Scientist: The target is a protein adenylyltransferase: MDALSLLREHEPELKKRFSVAKIGIFGSFSRREERLDSDVDILVTFQEGKKTFDNFMGTKFYLEDLFQRKVDLVTDAALKPLIREPILQEVVYA

The starting binder is a nanobody: QVQLVETGGGLVQPGGSLRLSCTASGFTISGKSMHWVRQAPGKGLEWLSGIVGDRDDEFYADSVKGRFTISRDNAKNTLYLQMNSLQPDDTAVYFCAKLNESDKRVIYDYWGQGTQVTVSS

How does it sit, with each chain numbered sequentially?

Colleague: The binder's H35, W47, V52, F59, L99 and V106 gather around target F53. In CDR2, D57 pairs with target K51, and R55 with target D41 and D72. CDR3 lies against the target's helical M57, F61 and D65. Every structure here, like every gain, loss or tie, is computed rather than measured.

Scientist: What comes of the first trial, E58->D and F59->Y in CDR2 with K104->M in CDR3?

Colleague: It is a far poorer predicted binder, with no reliable placement on the target. Originally, the backbone of E58 hydrogen-bonds to target K51, F59 rests against target K51, T52, F53 and F56, and K104 forms a salt bridge with target D65. No single substitution can be blamed.

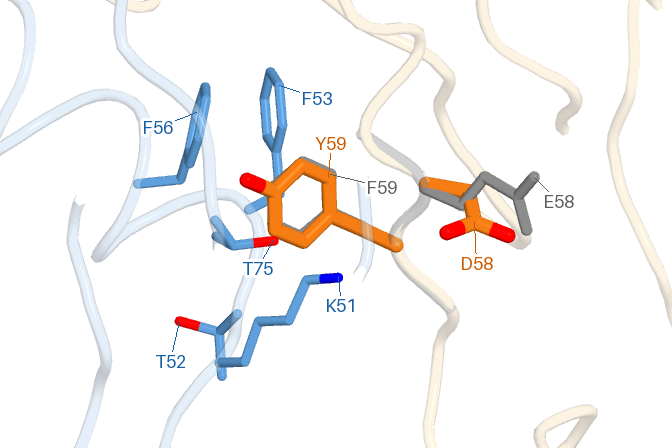
F59->Y and E58->D, laid onto the earlier pose, with old side chains gray, new ones orange, and target residues including K51, F53 and F56 blue. The close-ups each come from a single predicted structure, whose polar contacts are dashed; the description keeps to bonds found in a majority of the models.

Scientist: And R55->M, D57->A and F59->L, all in CDR2?

Colleague: These are expected to hurt badly. The charges behind the salt bridges to target D41, D72 and K51 disappear, along with the ring beside target F53. The pose is too uncertain to describe new contacts.

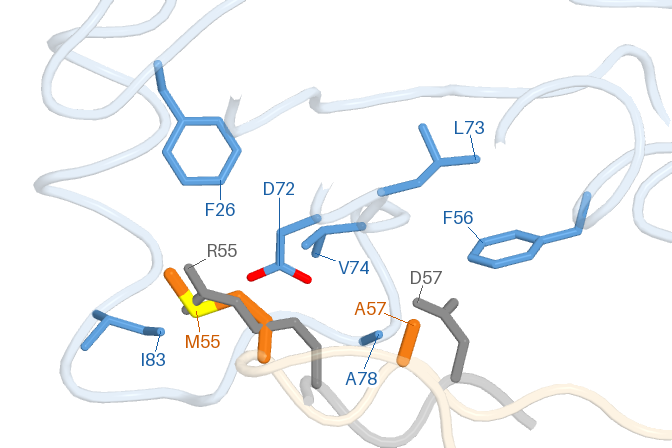
R55->M and D57->A near target F56, D72 and V74.

Scientist: What about D54->N and D57->M, with E101->Y in CDR3?

Colleague: Predicted binding is much poorer, with no dependable pose. Asparagine removes a negative charge near target D72, but methionine cannot reproduce D57's salt bridge or its hydrogen bonds to target T75. Tyrosine also adds bulk where E101 meets target M57.

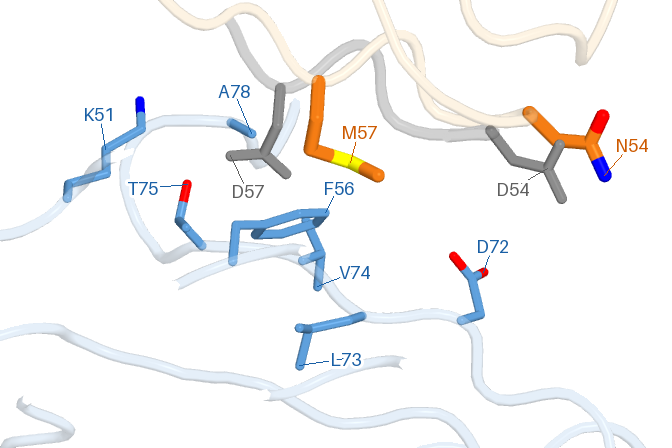
D57->M and D54->N near target K51, D72 and T75.

Scientist: How does F59->W fare alone?

Colleague: It makes a far poorer predicted binder that cannot be placed with confidence. Phenylalanine's niche between target K51, T52, F53 and F56 may be too closely fitted for a different shape.

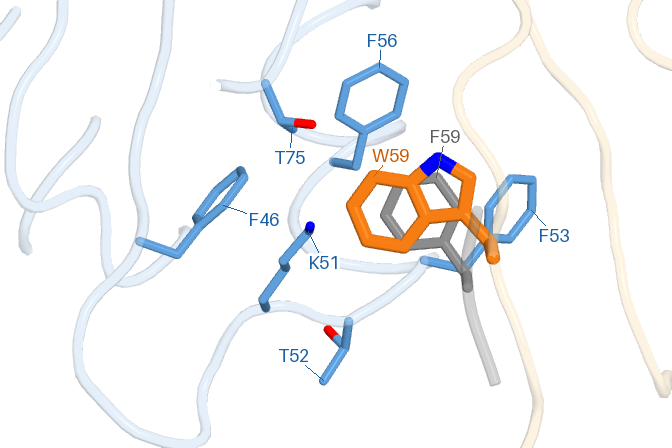
F59->W beside target K51, T52, F53 and F56.

Scientist: And E101->P?

Colleague: That is expected to hurt. Glutamate lies against target M57, whereas proline only grazes target F61, and binder E58 loses its hydrogen bond to target K51. Proline's rigid backbone may shift the loop.

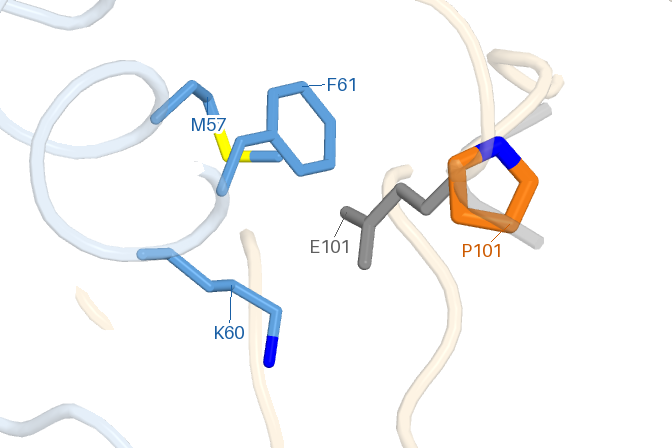
E101->P near target M57, K60 and F61.

Scientist: What does R55->L do?

Colleague: It gives a far better predicted binder and becomes the running best. Leucine gives up the salt bridges to target D41 and D72, keeps target V74 and adds target I83, suggesting this patch suits nonpolar packing. Binder D54 also no longer sits near the like-charged target D72, though V52 loses touch with target F53 and D57 with target F56.

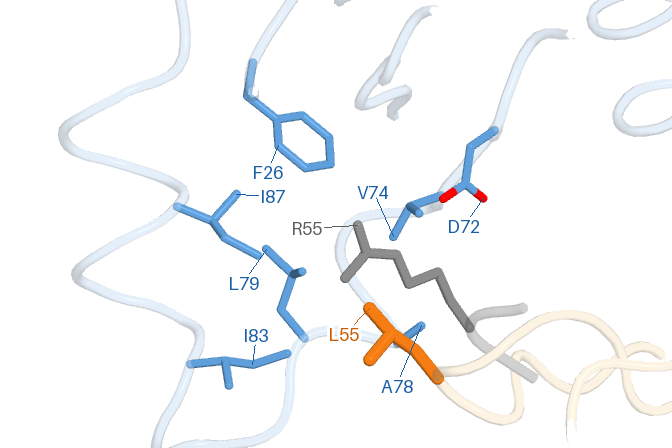
R55->L among target D72, V74 and I83.

Scientist: With L55 carried forward, what about S30->R in CDR1?

Colleague: Predicted binding is about the same, so S30 stays. Neither side chain touches the target consistently.

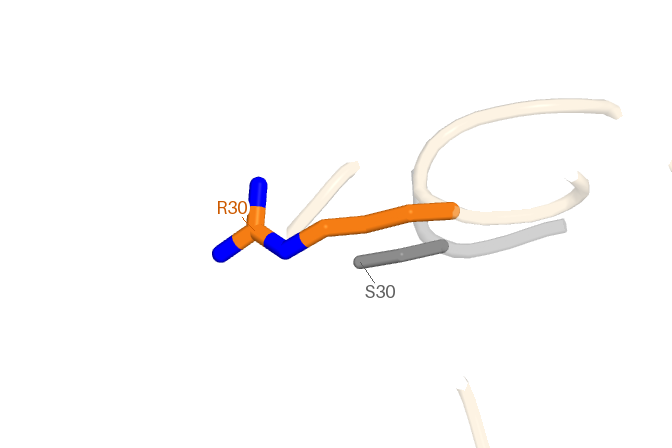
S30->R, with no target residue close enough to draw.

Scientist: And E58->D and F59->I, with L99->Y in CDR3?

Colleague: Together they are expected to hurt greatly, leaving the pose unresolved. F59 and L99 both touch target F53 beforehand, and E58 bonds to target K51, so disrupted packing there is plausible.

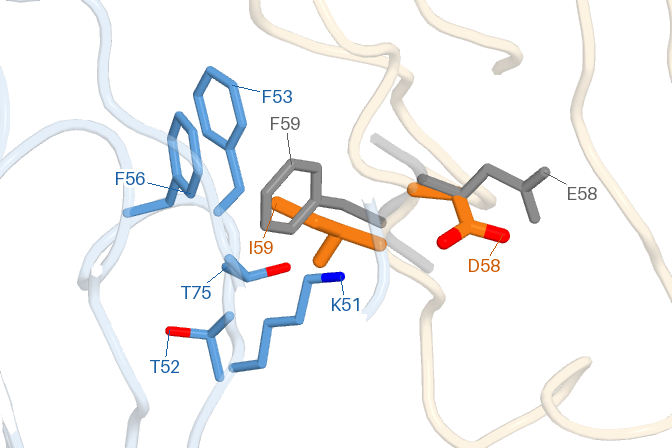
F59->I and E58->D near target K51, F53 and F56.

Scientist: How about S33->V in CDR1, with F59->M and E101->D?

Colleague: This is a much poorer predicted binder, without a trustworthy pose. In the running best, S33 and E101 only brush the target while F59 is closely packed. That makes the lost ring a suspect, though this trial does not isolate it.

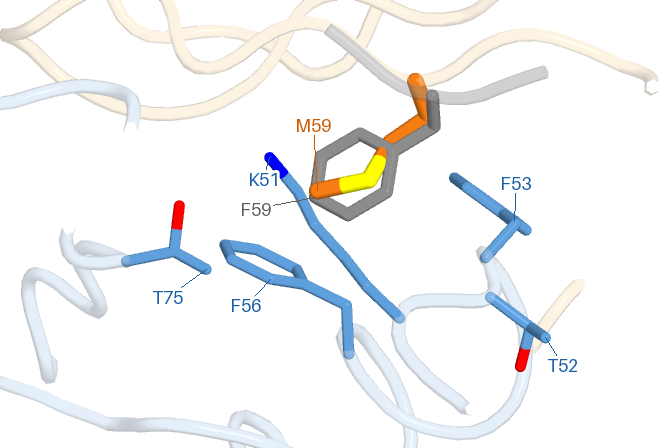
F59->M beside target T52, F53 and F56.

Scientist: What follows from L55->I, E58->K and L99->Y?

Colleague: A far poorer predicted binder. Isoleucine keeps target V74 but trades target I83 for A78. Lysine retains the backbone bond to target K51, and tyrosine reaches beyond target F53 to M57 and F61. These contacts do not clearly explain so large a drop.

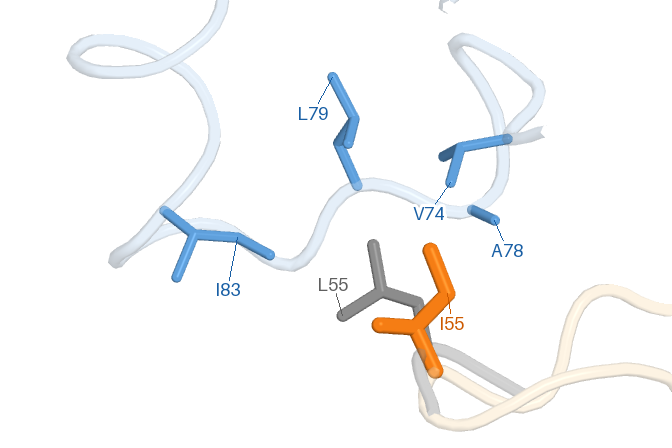
L55->I near target V74, A78 and I83.

Scientist: And T28->S in CDR1?

Colleague: It is expected to make little difference and is not kept. Neither residue has a lasting target contact.

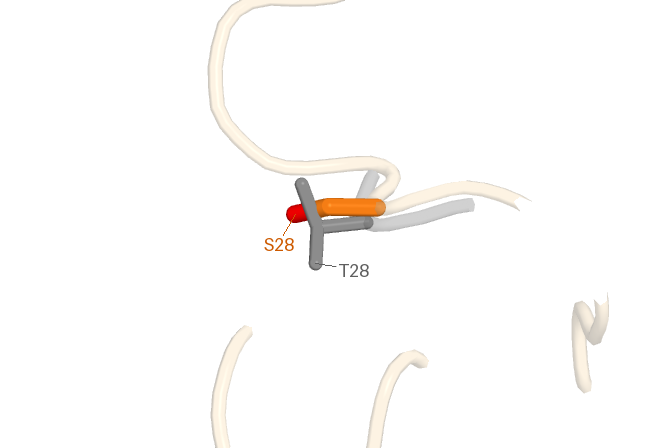
T28->S, with no target residue within drawing range.

Scientist: What about D57->G?

Colleague: That alone is expected to hurt severely, and the pose becomes uncertain. Aspartate pairs with target K51, hydrogen-bonds to target T75, including its backbone, and touches target A78. Glycine has no side chain to supply this network, which probably anchors CDR2.

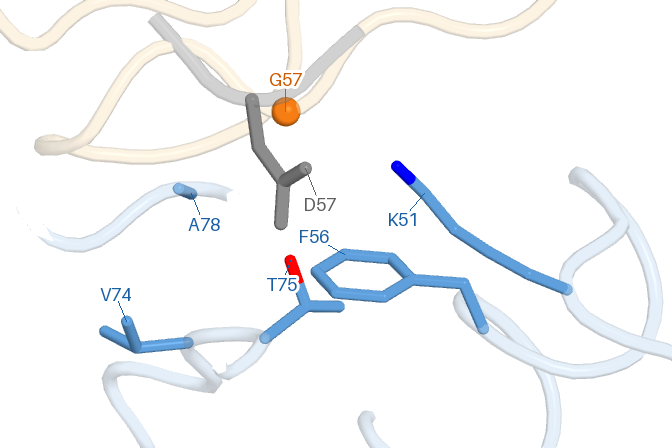
D57->G near target K51, T75 and A78.

Scientist: How do T28->S, L55->F and CDR3's Y108->F compare?

Colleague: They roughly tie in predicted binding, so the running best stands. Phenylalanine at 55 keeps target V74 and I83 and adds target L79 and I87, while binder positions 28 and 108 make no steady contact. Binder V52 regains target F53, L99 loses it, and D54 again approaches target D72, so gains and costs may cancel.

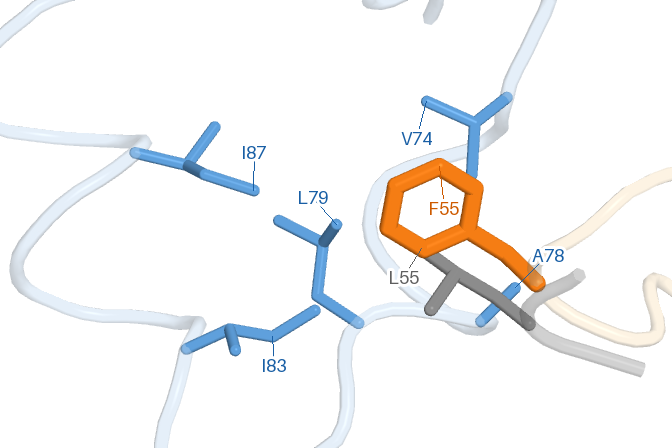
L55->F among target V74, L79, I83 and I87.

Scientist: And L55->D, E58->Y and K104->Y?

Colleague: The result is a much poorer predicted binder. Aspartate keeps target V74 but loses target I83, putting charge by a nonpolar patch. Y58 lacks the backbone bond to target K51, and Y104 exchanges the salt bridge with target D65 for contact with target F61 and E64. Any of these could contribute.

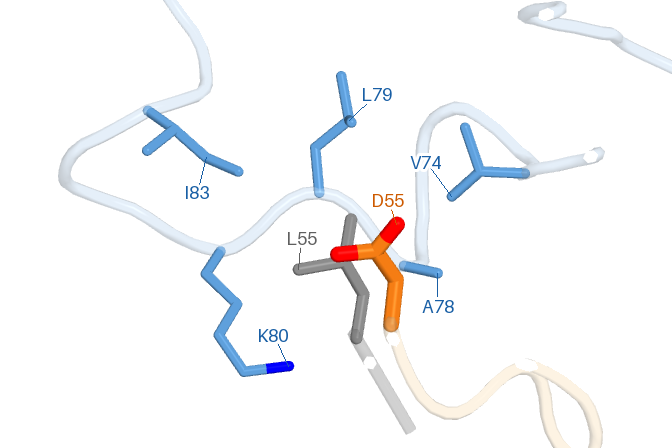
L55->D near target V74, K80 and I83.

Scientist: What about T28->S and S33->Q, with S102->I in CDR3?

Colleague: They are expected to help, and all three enter the running best. Glutamine settles against target F53, which serine only skims, while positions 28 and 102 have no stable contact before or after. Binder E101 gains a salt bridge to target K60 and contact with target F61, although it nears the like-charged target E64, and L99 leaves target F53. The credit cannot be assigned to one substitution.

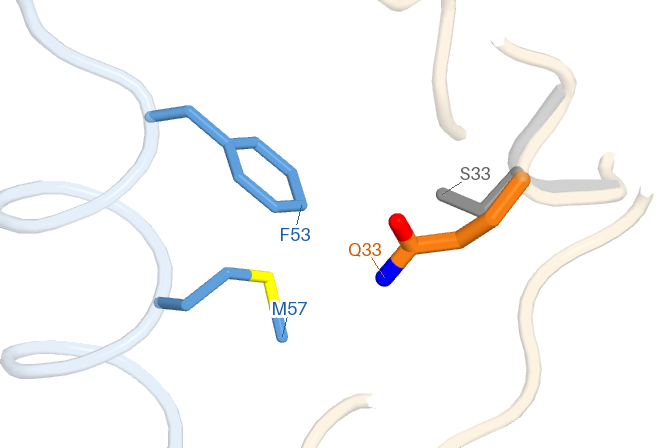
S33->Q beside target F53 and M57.

Scientist: From there, what does V52->S in CDR2 do?

Colleague: It yields a far poorer predicted binder. Valine sits against target F56, which the smaller, polar serine hardly reaches, and binder Q33 slips from target F53 to M57. Nonpolar bulk seems to matter here.

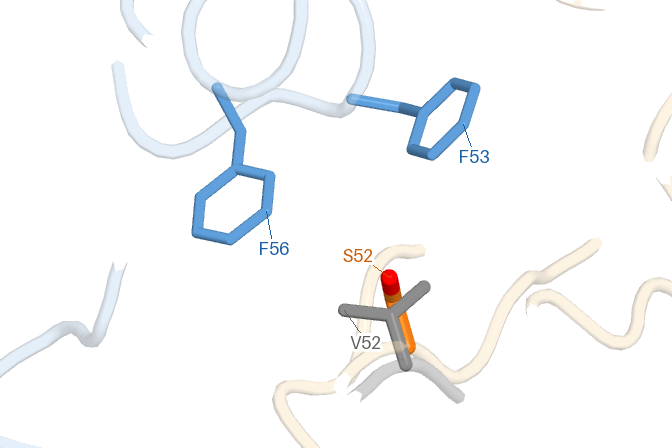
V52->S beside target F53 and F56.

Scientist: And L55->Y, D57->S and F59->Y?

Colleague: Expect them to hurt greatly, with no clear pose emerging. They replace the leucine on target V74 and I83, the aspartate paired with target K51, and the phenylalanine against target F53. Losing aspartate might suffice, judging from D57->G.

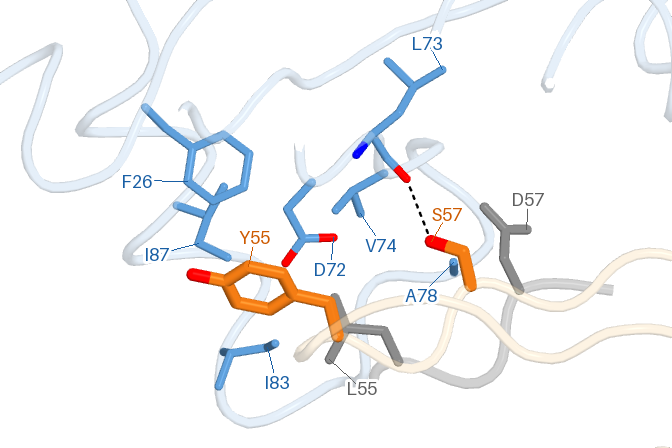
L55->Y and D57->S near target V74, T75 and I83.

Scientist: How does L99->A turn out?

Colleague: It is a better predicted binder and becomes the running best. At this stage neither leucine nor alanine holds a target contact, so the contacts do not explain the gain.

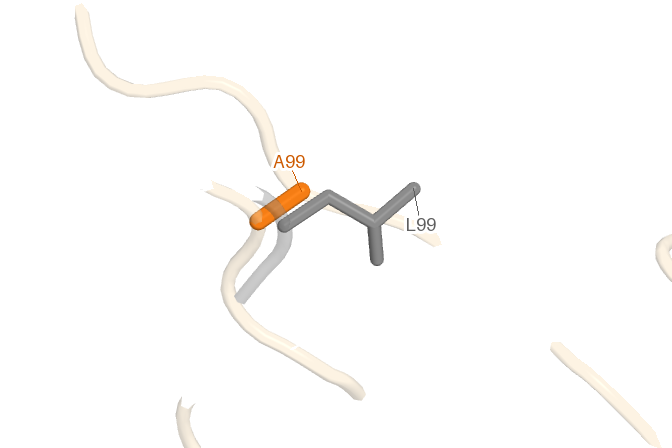
L99->A, with no target residue near enough to show.

Scientist: Which design is best overall?

Colleague: The one carrying T28->S, S33->Q, R55->L, L99->A and S102->I, a far better predicted binder than the start, with a confidently modelled interface: QVQLVETGGGLVQPGGSLRLSCTASGFSISGKQMHWVRQAPGKGLEWLSGIVGDLDDEFYADSVKGRFTISRDNAKNTLYLQMNSLQPDDTAVYFCAKANEIDKRVIYDYWGQGTQVTVSS

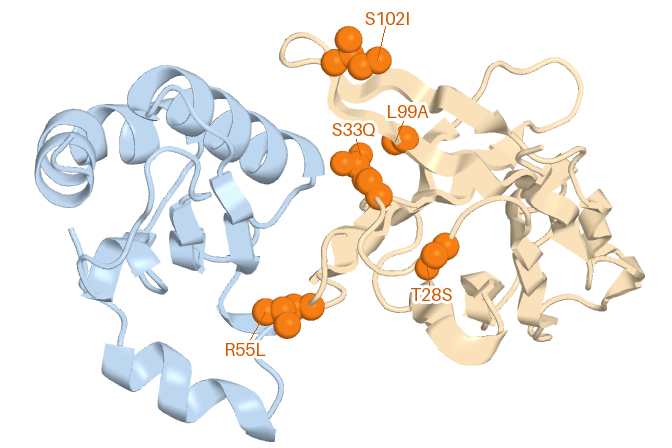
The final complex, with the target pale blue, the binder pale orange, and side chains that differ from the start as orange spheres.

Scientist: So what does this target want from a binder?

Colleague: The predictions favor close packing around target F53 and F56, supplied by binder Q33, H35, W47, V52, F59 and V106. They favor aspartate at 57 for target K51 and T75, and a nonpolar residue at 55 that reaches target I83, leucine or possibly phenylalanine. In CDR3, E101 and K104 pair with target K60 and D65, though no trial isolates those salt bridges.

They argue against removing D57, shrinking V52 to serine or putting proline at 101. Every variant replacing F59 is also a far poorer predicted binder, although only tryptophan is tried alone, so phenylalanine remains the favored choice there.